Engineer: The target is a BON domain-containing protein from Rhizobium: MVHEPPITSGGLPEHTHIQKTKDALLETKVAGTLAATPDVHSLDIAVAAQSGVVHLSGSAPDQRQIDKAREVAQSVEGVERVVSRLAVGRMGQH

The starting antibody Fv is: VH: EVKLVESGGGLVKLGGSLKLSCAASGFTFSDHLMSWVRQTPEKRLELVAAINYDGSKKYYPDTVKGLFTISRDNAKNTLYLQMSRLKSEDTALYYCTRSQNSNFDDLEFDYWGQGTSVTVSS VL: DIVLTQSTSSLSASLGDRVTITCRASQDIRGFLSWYQQRPDGTVKLLIYYKSFLESGVPSRFSGSGSGTDYSLTITNLEQEDIATYFCQQTYDRRAFTFGGGTKLEIK

In silico complex, binder last:
Amino acid sequence: MVHEPPITSGGLPEHTHIQKTKDALLETKVAGTLAATPDVHSLDIAVAAQSGVVHLSGSAPDQRQIDKAREVAQSVEGVERVVSRLAVGRMGQH
Amino acid sequence: EVKLVESGGGLVKLGGSLKLSCAASGFTFSDHLMSWVRQTPEKRLELVAAINYDGSKKYYPDTVKGLFTISRDNAKNTLYLQMSRLKSEDTALYYCTRSQNSNFDDLEFDYWGQGTSVTVSS
Amino acid sequence: DIVLTQSTSSLSASLGDRVTITCRASQDIRGFLSWYQQRPDGTVKLLIYYKSFLESGVPSRFSGSGSGTDYSLTITNLEQEDIATYFCQQTYDRRAFTFGGGTKLEIK
């Protein structure tokens, strides 16, 4: 799906916009897959993509869900690698 | 404040054994991947062992695989490194390190102890 | 395995200067590069992860950049506390996680 990009620098505007479109599609696909996964509470998870690298940030209730979120994100077609900065959000649990 | 305090270093003979400990405080120990990183006399840094948050997965480079064993006791907030058949190449300052993450996906070390010195002599 | 080369082992600069420390990988590491500061007292801190993300609590005068095989750490407005040795680390090849040889920064 190719957008008609503006001319911005050096005659490569199509490459830049094509990559941004691919990143946005991958972000949406990963976010959607996480939201559709019953064992993952994805409301506190932010997804960003850059050239096949998916960044997860935010929080999850426990380690099991962090592990599951990583696994699910990695399974999505087009994801080369997951970079996770997810933290457990159990606040004050012992 | 995050604190990592290593102990158990010292002088040891070639072929000997030594067990290092790292007492952790100031964070939820069981949420984090923990590691041992050593600095040689030539000042080179080398990851020598890592263990995920619950201890179910461990990593060793080939240089120490079968010789070093990393373990953790989450009830005591303590990380261990058992070293066996020590060689002169194992002489180093051994750092206890923490990763922000709980597993091996991102092996960056956001907190380091002050290190415990191991010297292997003939 | 992936070799990281910090071609400058030592450099000197004046307070207030801007310095750039480089790290070159033997193959494309796709931005999986981190930077560490080791102060003379042995204290080690993570500065930058994934080529350019600043670790929490690190002053904004530190920044990272690069792609492919070539990466840089830039320090602006040098302060006395920036006297340290700086190490890069690759995390692309999860079988090795190798470090660079370090660059010692002195202020003169």

Analyst: All structures and binding outcomes here are computational predictions, and none has been measured.

Engineer: Numbering each chain sequentially, what happens with heavy-chain D106V and light-chain F32R?

Analyst: The mutant is far inferior by the score, so the start remains the working design. There, D106 in CDR-H3 hydrogen-bonds to the backbone of target S84, and F32 in CDR-L1 rests against target V53, R81 and V83. Valine cannot make that side-chain bond, and arginine may be repelled by R81, but the mutant has no reliable pose to confirm either explanation.

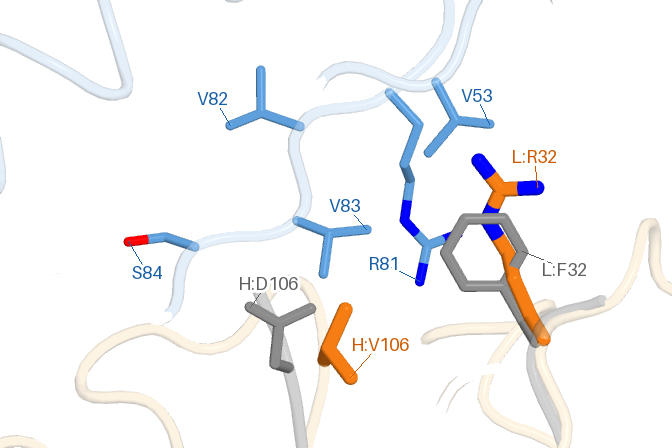
Light-chain F32R and heavy-chain D106V on the earlier pose near target V53, R81, V83 and S84, with old side chains gray, new ones orange and target residues blue. Here and below, any dashes link polar atoms that lie close in one sampled model; the text goes by what most predictions agree on, which may be fewer bonds.

Engineer: What about heavy-chain D31N with light-chain K51R?

Analyst: It scores about level, so neither is kept. Heavy-chain position 31, in CDR-H1, trades a backbone hydrogen bond to target Q63 for packing against it. Light-chain position 51 only grazes target Q50 with either basic side chain.

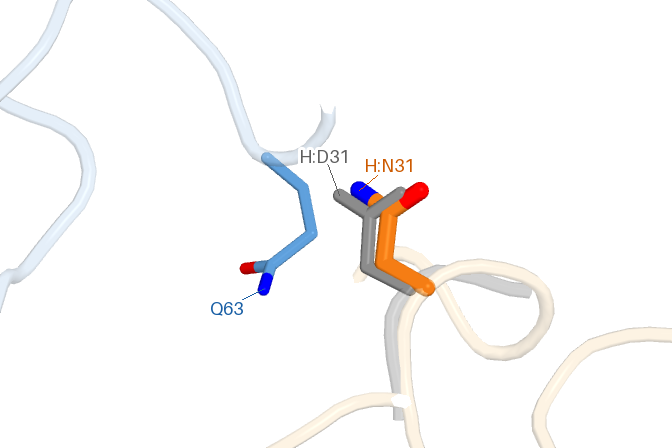
Heavy-chain D31N beside target Q63, with the old binder overlaid on the new pose.

Engineer: And heavy-chain Y53H with light-chain F32Y?

Analyst: That pair is inferior by the score and is dropped. Heavy-chain position 53, in CDR-H2, loses its faint contact with target D67. The new light-chain tyrosine keeps target V53 and R81 but loses V83, while light-chain R30 and Y92 lose hydrogen bonds. The added hydroxyl may fit this partly hydrophobic patch poorly.

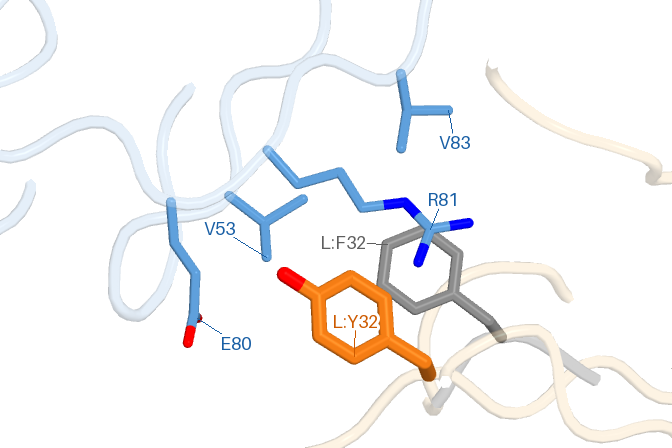
Light-chain F32Y among target V53, E80, R81 and V83.

Engineer: How do heavy-chain H32Y and light-chain F53N fare?

Analyst: The score is essentially unchanged, and so is the working design. Heavy-chain position 32 has no stable target contact either way. Light-chain F53, in CDR-L2, lies against target H55, which asparagine only brushes, so that ring appears dispensable.

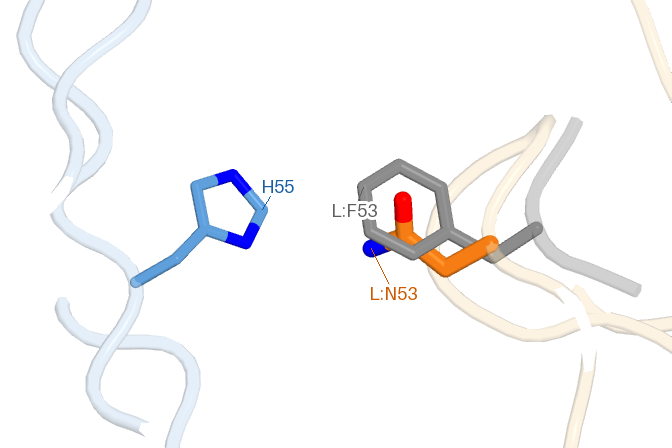
Light-chain F53N next to target H55.

Engineer: Suppose we take heavy-chain D105L and light-chain F32L.

Analyst: By the score that is inferior, and both are discarded. The CDR-H3 leucine still packs against target R70 but cannot form aspartate's salt bridge. The light-chain leucine retains only target R81, losing both valines. Either loss could matter, and new contacts from light-chain Y49 to target H55 do not compensate.

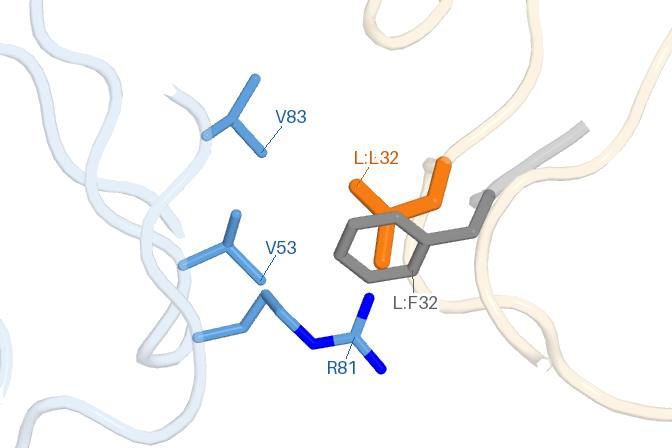
Light-chain F32L facing target V53, R81 and V83.

Engineer: What comes of heavy-chain S102K and light-chain Y49W?

Analyst: They score much like the working design, which stays. In CDR-H3, serine skims target Q63, D67 and R70, and lysine skims only D67. At light-chain framework position 49, tryptophan keeps target R85 and adds V83. The pose shifts, bringing more aromatic packing but breaking the salt bridge from light-chain E55 to target R85, so gains and losses may cancel.

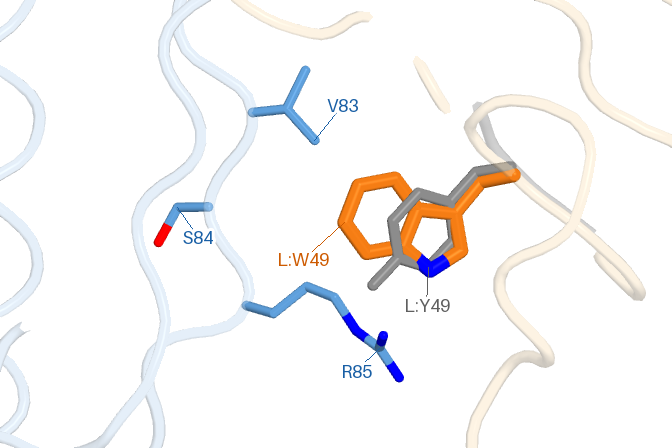
Light-chain Y49W near target V83 and R85, with the old binder overlaid on the new pose.

Engineer: What do heavy-chain Y53K and light-chain Y92D do?

Analyst: The result is inferior by the score, so neither carries forward. Yet the lysine gains a salt bridge to target D67, and the CDR-L3 aspartate adds one to target R81 while keeping its backbone hydrogen bond. Meanwhile light-chain R30 loses its bond to target S51 and sits near the like-charged R81, and light-chain Y50 leaves target H55. Those disturbances may outweigh the new charge pairs.

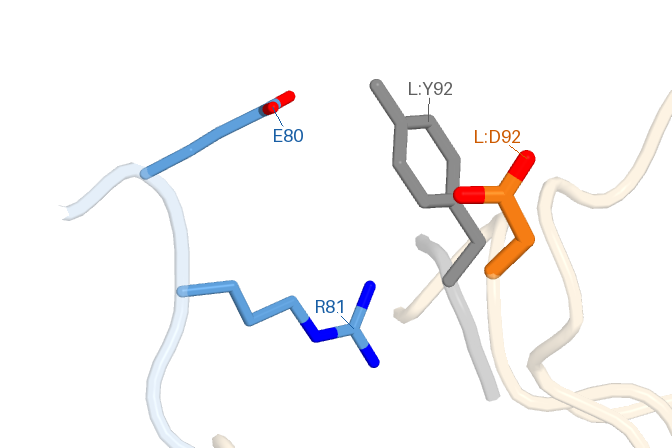
Light-chain Y92D beside target E80 and R81.

Engineer: And heavy-chain S102R with light-chain E55D?

Analyst: The score shows a near tie, and the working design stands. Arginine reaches further than serine, packing against target Q63 and pairing with D67. The shorter acid in CDR-L2 preserves the salt bridge to target R85. The contacts don't explain why the extra pairing brings no benefit.

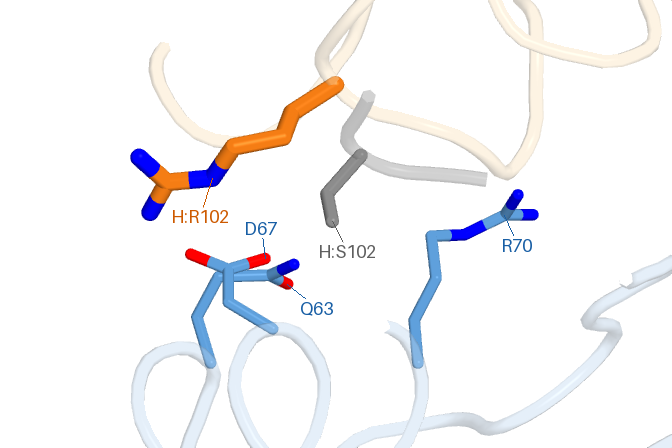
Heavy-chain S102R near target Q63, D67 and R70.

Engineer: How about heavy-chain D31L with light-chain R30Y and F53H?

Analyst: This mutant is far inferior by the score and is set aside. In the working design, heavy-chain D31 bonds to target Q63, light-chain F53 contacts target H55, and light-chain R30 in CDR-L1 holds target E80 by charge and the S51 backbone by a hydrogen bond. Tyrosine cannot supply that charge, a plausible cost, but no dependable pose emerges and the three effects cannot be separated.

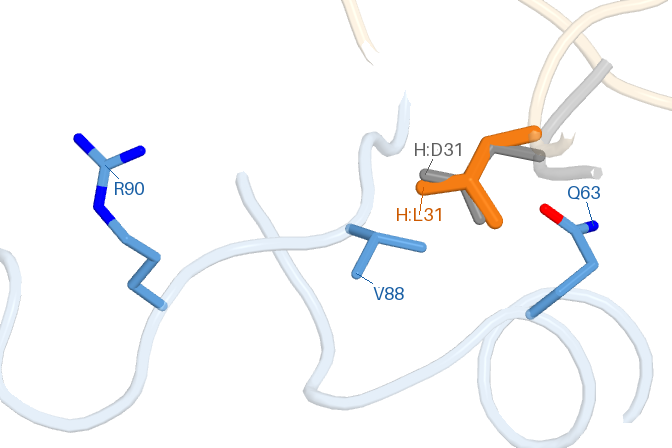
Heavy-chain D31L near target Q63, V88 and R90.

Engineer: What follows from heavy-chain Q100W and D106T plus light-chain F32E?

Analyst: They are inferior by the score, leaving the working design as it is. Where glutamine packs against target R85, the CDR-H3 tryptophan also reaches G58, A87 and H94 in a shifted pose. But threonine loses the hydrogen bond to target S84, and glutamate exchanges the ring's packing for a salt bridge to target R81. Light-chain T91 and R94 also lose contacts with R81. The added surface apparently cannot replace the original fit.

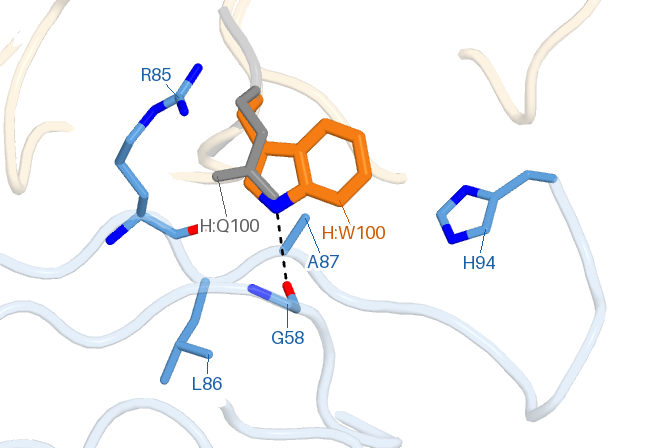
Heavy-chain Q100W among target G58, R85, A87 and H94, with the old binder overlaid on the new pose.

Engineer: What about heavy-chain S102Y and D105P?

Analyst: The score rates them inferior, and neither stays. Tyrosine gains packing against target Q63, but proline hardly reaches target R70 and forms no salt bridge. Both leucine and proline at heavy-chain position 105 now accompany a decline, suggesting that the acid matters, though neither appears alone.

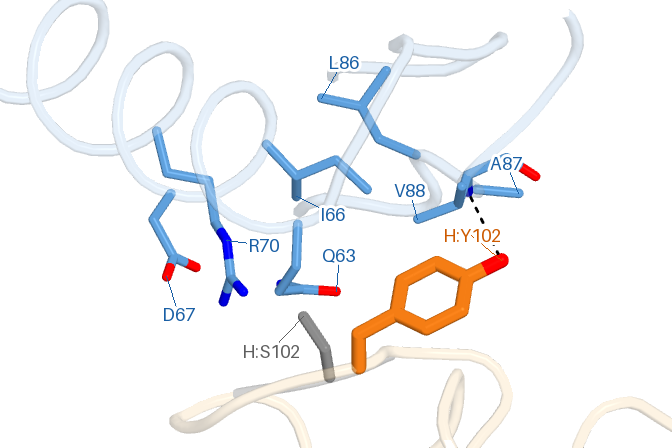
Heavy-chain S102Y near target Q63, D67 and R70.

Engineer: And heavy-chain D31Y and D106Y with light-chain Y49R?

Analyst: This combination is inferior by the score and is not adopted. Heavy-chain Y31 contacts target R64 instead of Q63. Heavy-chain Y106 gives up target S84 to lie against R70 and V82, bonding to the V82 backbone. Light-chain R49 loses the tyrosine's contact with target R85, perhaps through repulsion. The pose moves, and light-chain E55 loses its salt bridge to R85 too.

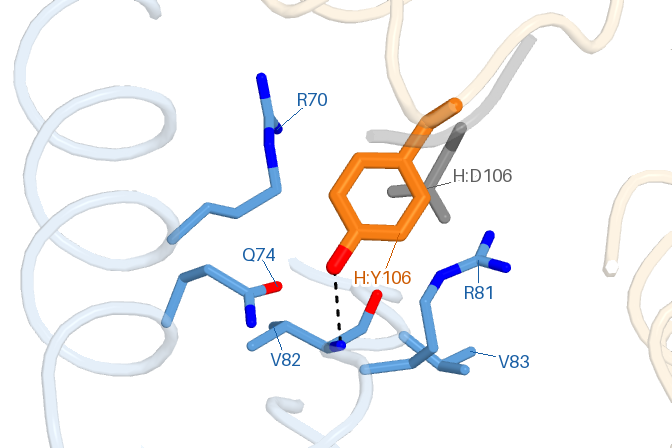
Heavy-chain D106Y near target R70 and V82, with the old binder overlaid on the new pose.

Engineer: What happens with heavy-chain D54K plus light-chain F53N and T91S?

Analyst: The mutant is superior by the score and becomes the working design. In CDR-H2, an aspartate with no stable contact becomes a lysine just reaching target D67, plausibly a better charge match. Light-chain N53 lets go of target H55. In CDR-L3, serine keeps threonine's hydrogen bond to target R81, which uses the binder's backbone. Heavy-chain D105 also gains a backbone bond to R81 and packing against target V82 and V83. No single replacement can take the credit.

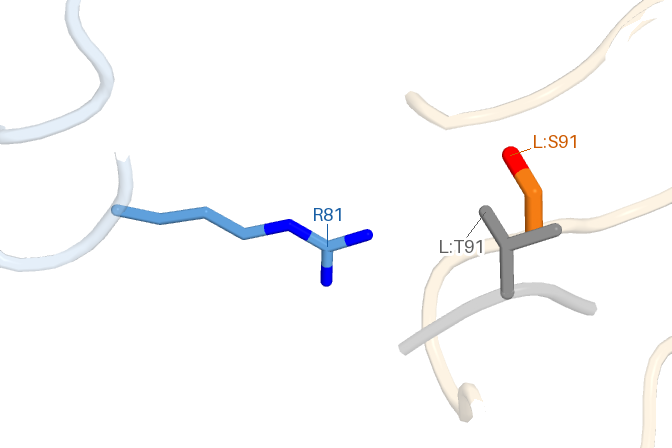
Light-chain T91S beside target R81.

Engineer: From there, what about light-chain R30T, F32P and S91G?

Analyst: By the score they are far inferior, so the working design holds. The replacements remove the arginine engaging target S51 and E80 and the ring covering target V53, R81 and V83. Proline and glycine could also reshape the loops, including the backbone that bonds to R81. This is inference, since no trustworthy pose results.

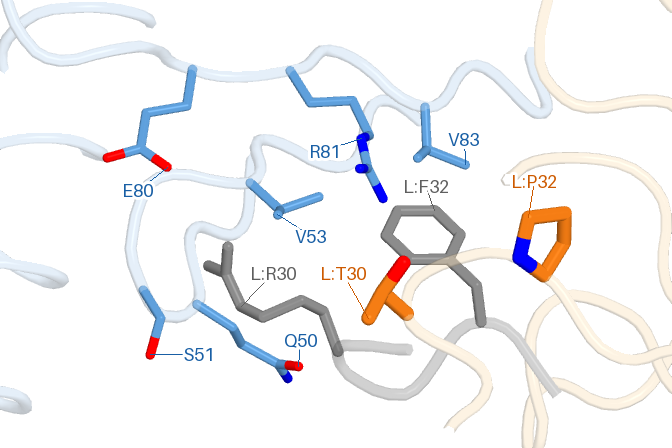
Light-chain R30T and F32P near target S51, V53, E80, R81 and V83.

Engineer: And heavy-chain K54E with light-chain F32W?

Analyst: That mutant is far inferior by the score and is dropped. Tryptophan touches the same target residues as phenylalanine, while glutamate loses lysine's slight contact with target D67. Heavy-chain D31 loses its bonds to target Q63 and heavy-chain N103 leaves target R70, although heavy-chain N101 and S102 gain bonds. Repulsion from D67 or the larger ring might unsettle the fit, but the contacts don't clearly explain so large a fall.

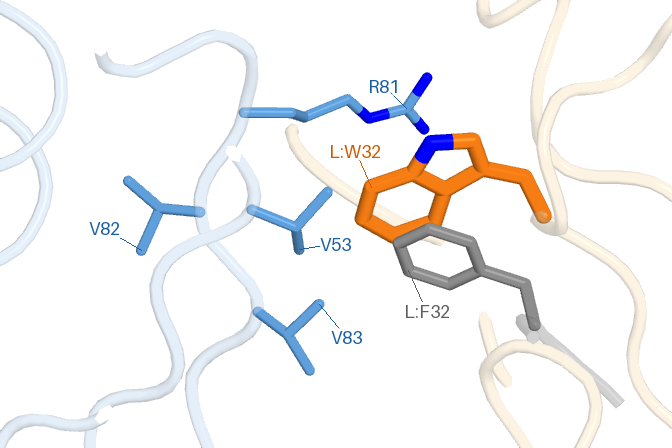
Light-chain F32W against target V53, R81 and V83.

Engineer: How do heavy-chain N103Q and E108S fare?

Analyst: They are superior by the score, and both enter the working design. Both lie in CDR-H3. Glutamine keeps asparagine's packing against target R70 and adds a hydrogen bond to D67, probably through its extra length. Serine surrenders glutamate's salt bridge to target R85, while heavy-chain N101 regains a bond to the backbone of target S84. The new hydrogen bonds may explain the gain, but neither replacement is isolated.

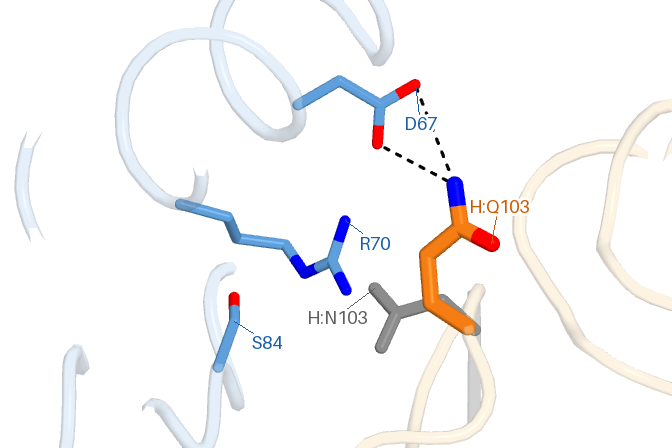
Heavy-chain N103Q near target D67, R70 and S84.

Engineer: Which design is best overall?

Analyst: That one, carrying heavy-chain D54K, N103Q and E108S with light-chain F53N and T91S. It is far superior to the start by the score, with a confidently predicted interface. Its sequence is: VH: EVKLVESGGGLVKLGGSLKLSCAASGFTFSDHLMSWVRQTPEKRLELVAAINYKGSKKYYPDTVKGLFTISRDNAKNTLYLQMSRLKSEDTALYYCTRSQNSQFDDLSFDYWGQGTSVTVSS VL: DIVLTQSTSSLSASLGDRVTITCRASQDIRGFLSWYQQRPDGTVKLLIYYKSNLESGVPSRFSGSGSGTDYSLTITNLEQEDIATYFCQQSYDRRAFTFGGGTKLEIK

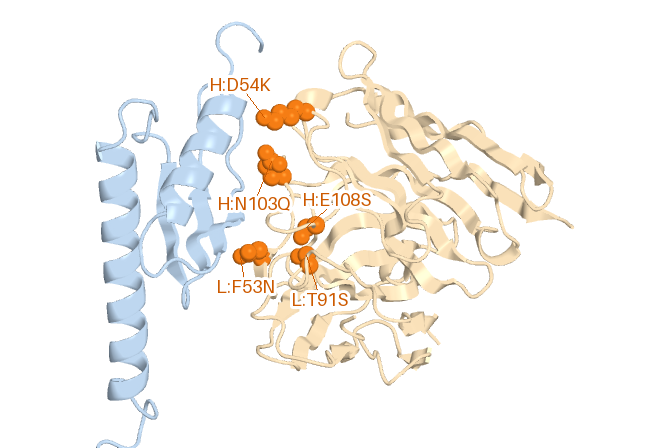
The final complex, with the target pale blue, the binder pale orange and side chains that differ from the start as orange spheres.

Engineer: What does this target want from a binder?

Analyst: The predictions favor a polar heavy-chain CDR-H3 spanning the target's helix and strand. Heavy-chain D105 and D106 supply acids for target R70 and R85, N101 bonds to the target S84 backbone, and Q103 reaches target D67. Nearby, heavy-chain D31 engages target Q63 and R90, Y53 lies against Q63 and D67, and lysine appears preferable to an acid at heavy-chain position 54.

On the light chain, they favor phenylalanine at position 32 over target V53, R81 and V83, arginine at 30 for target E80 and S51, and backbone bonds from positions 91 and 92 to target R81. The ring at light-chain position 53 seems optional.

Avoid replacing light-chain F32 or R30, or heavy-chain D105 or D106: every mutant doing so is inferior by the score, though always with accompanying replacements. Extra salt bridges or bulkier rings do not reliably improve predicted binding, particularly when existing contacts are displaced.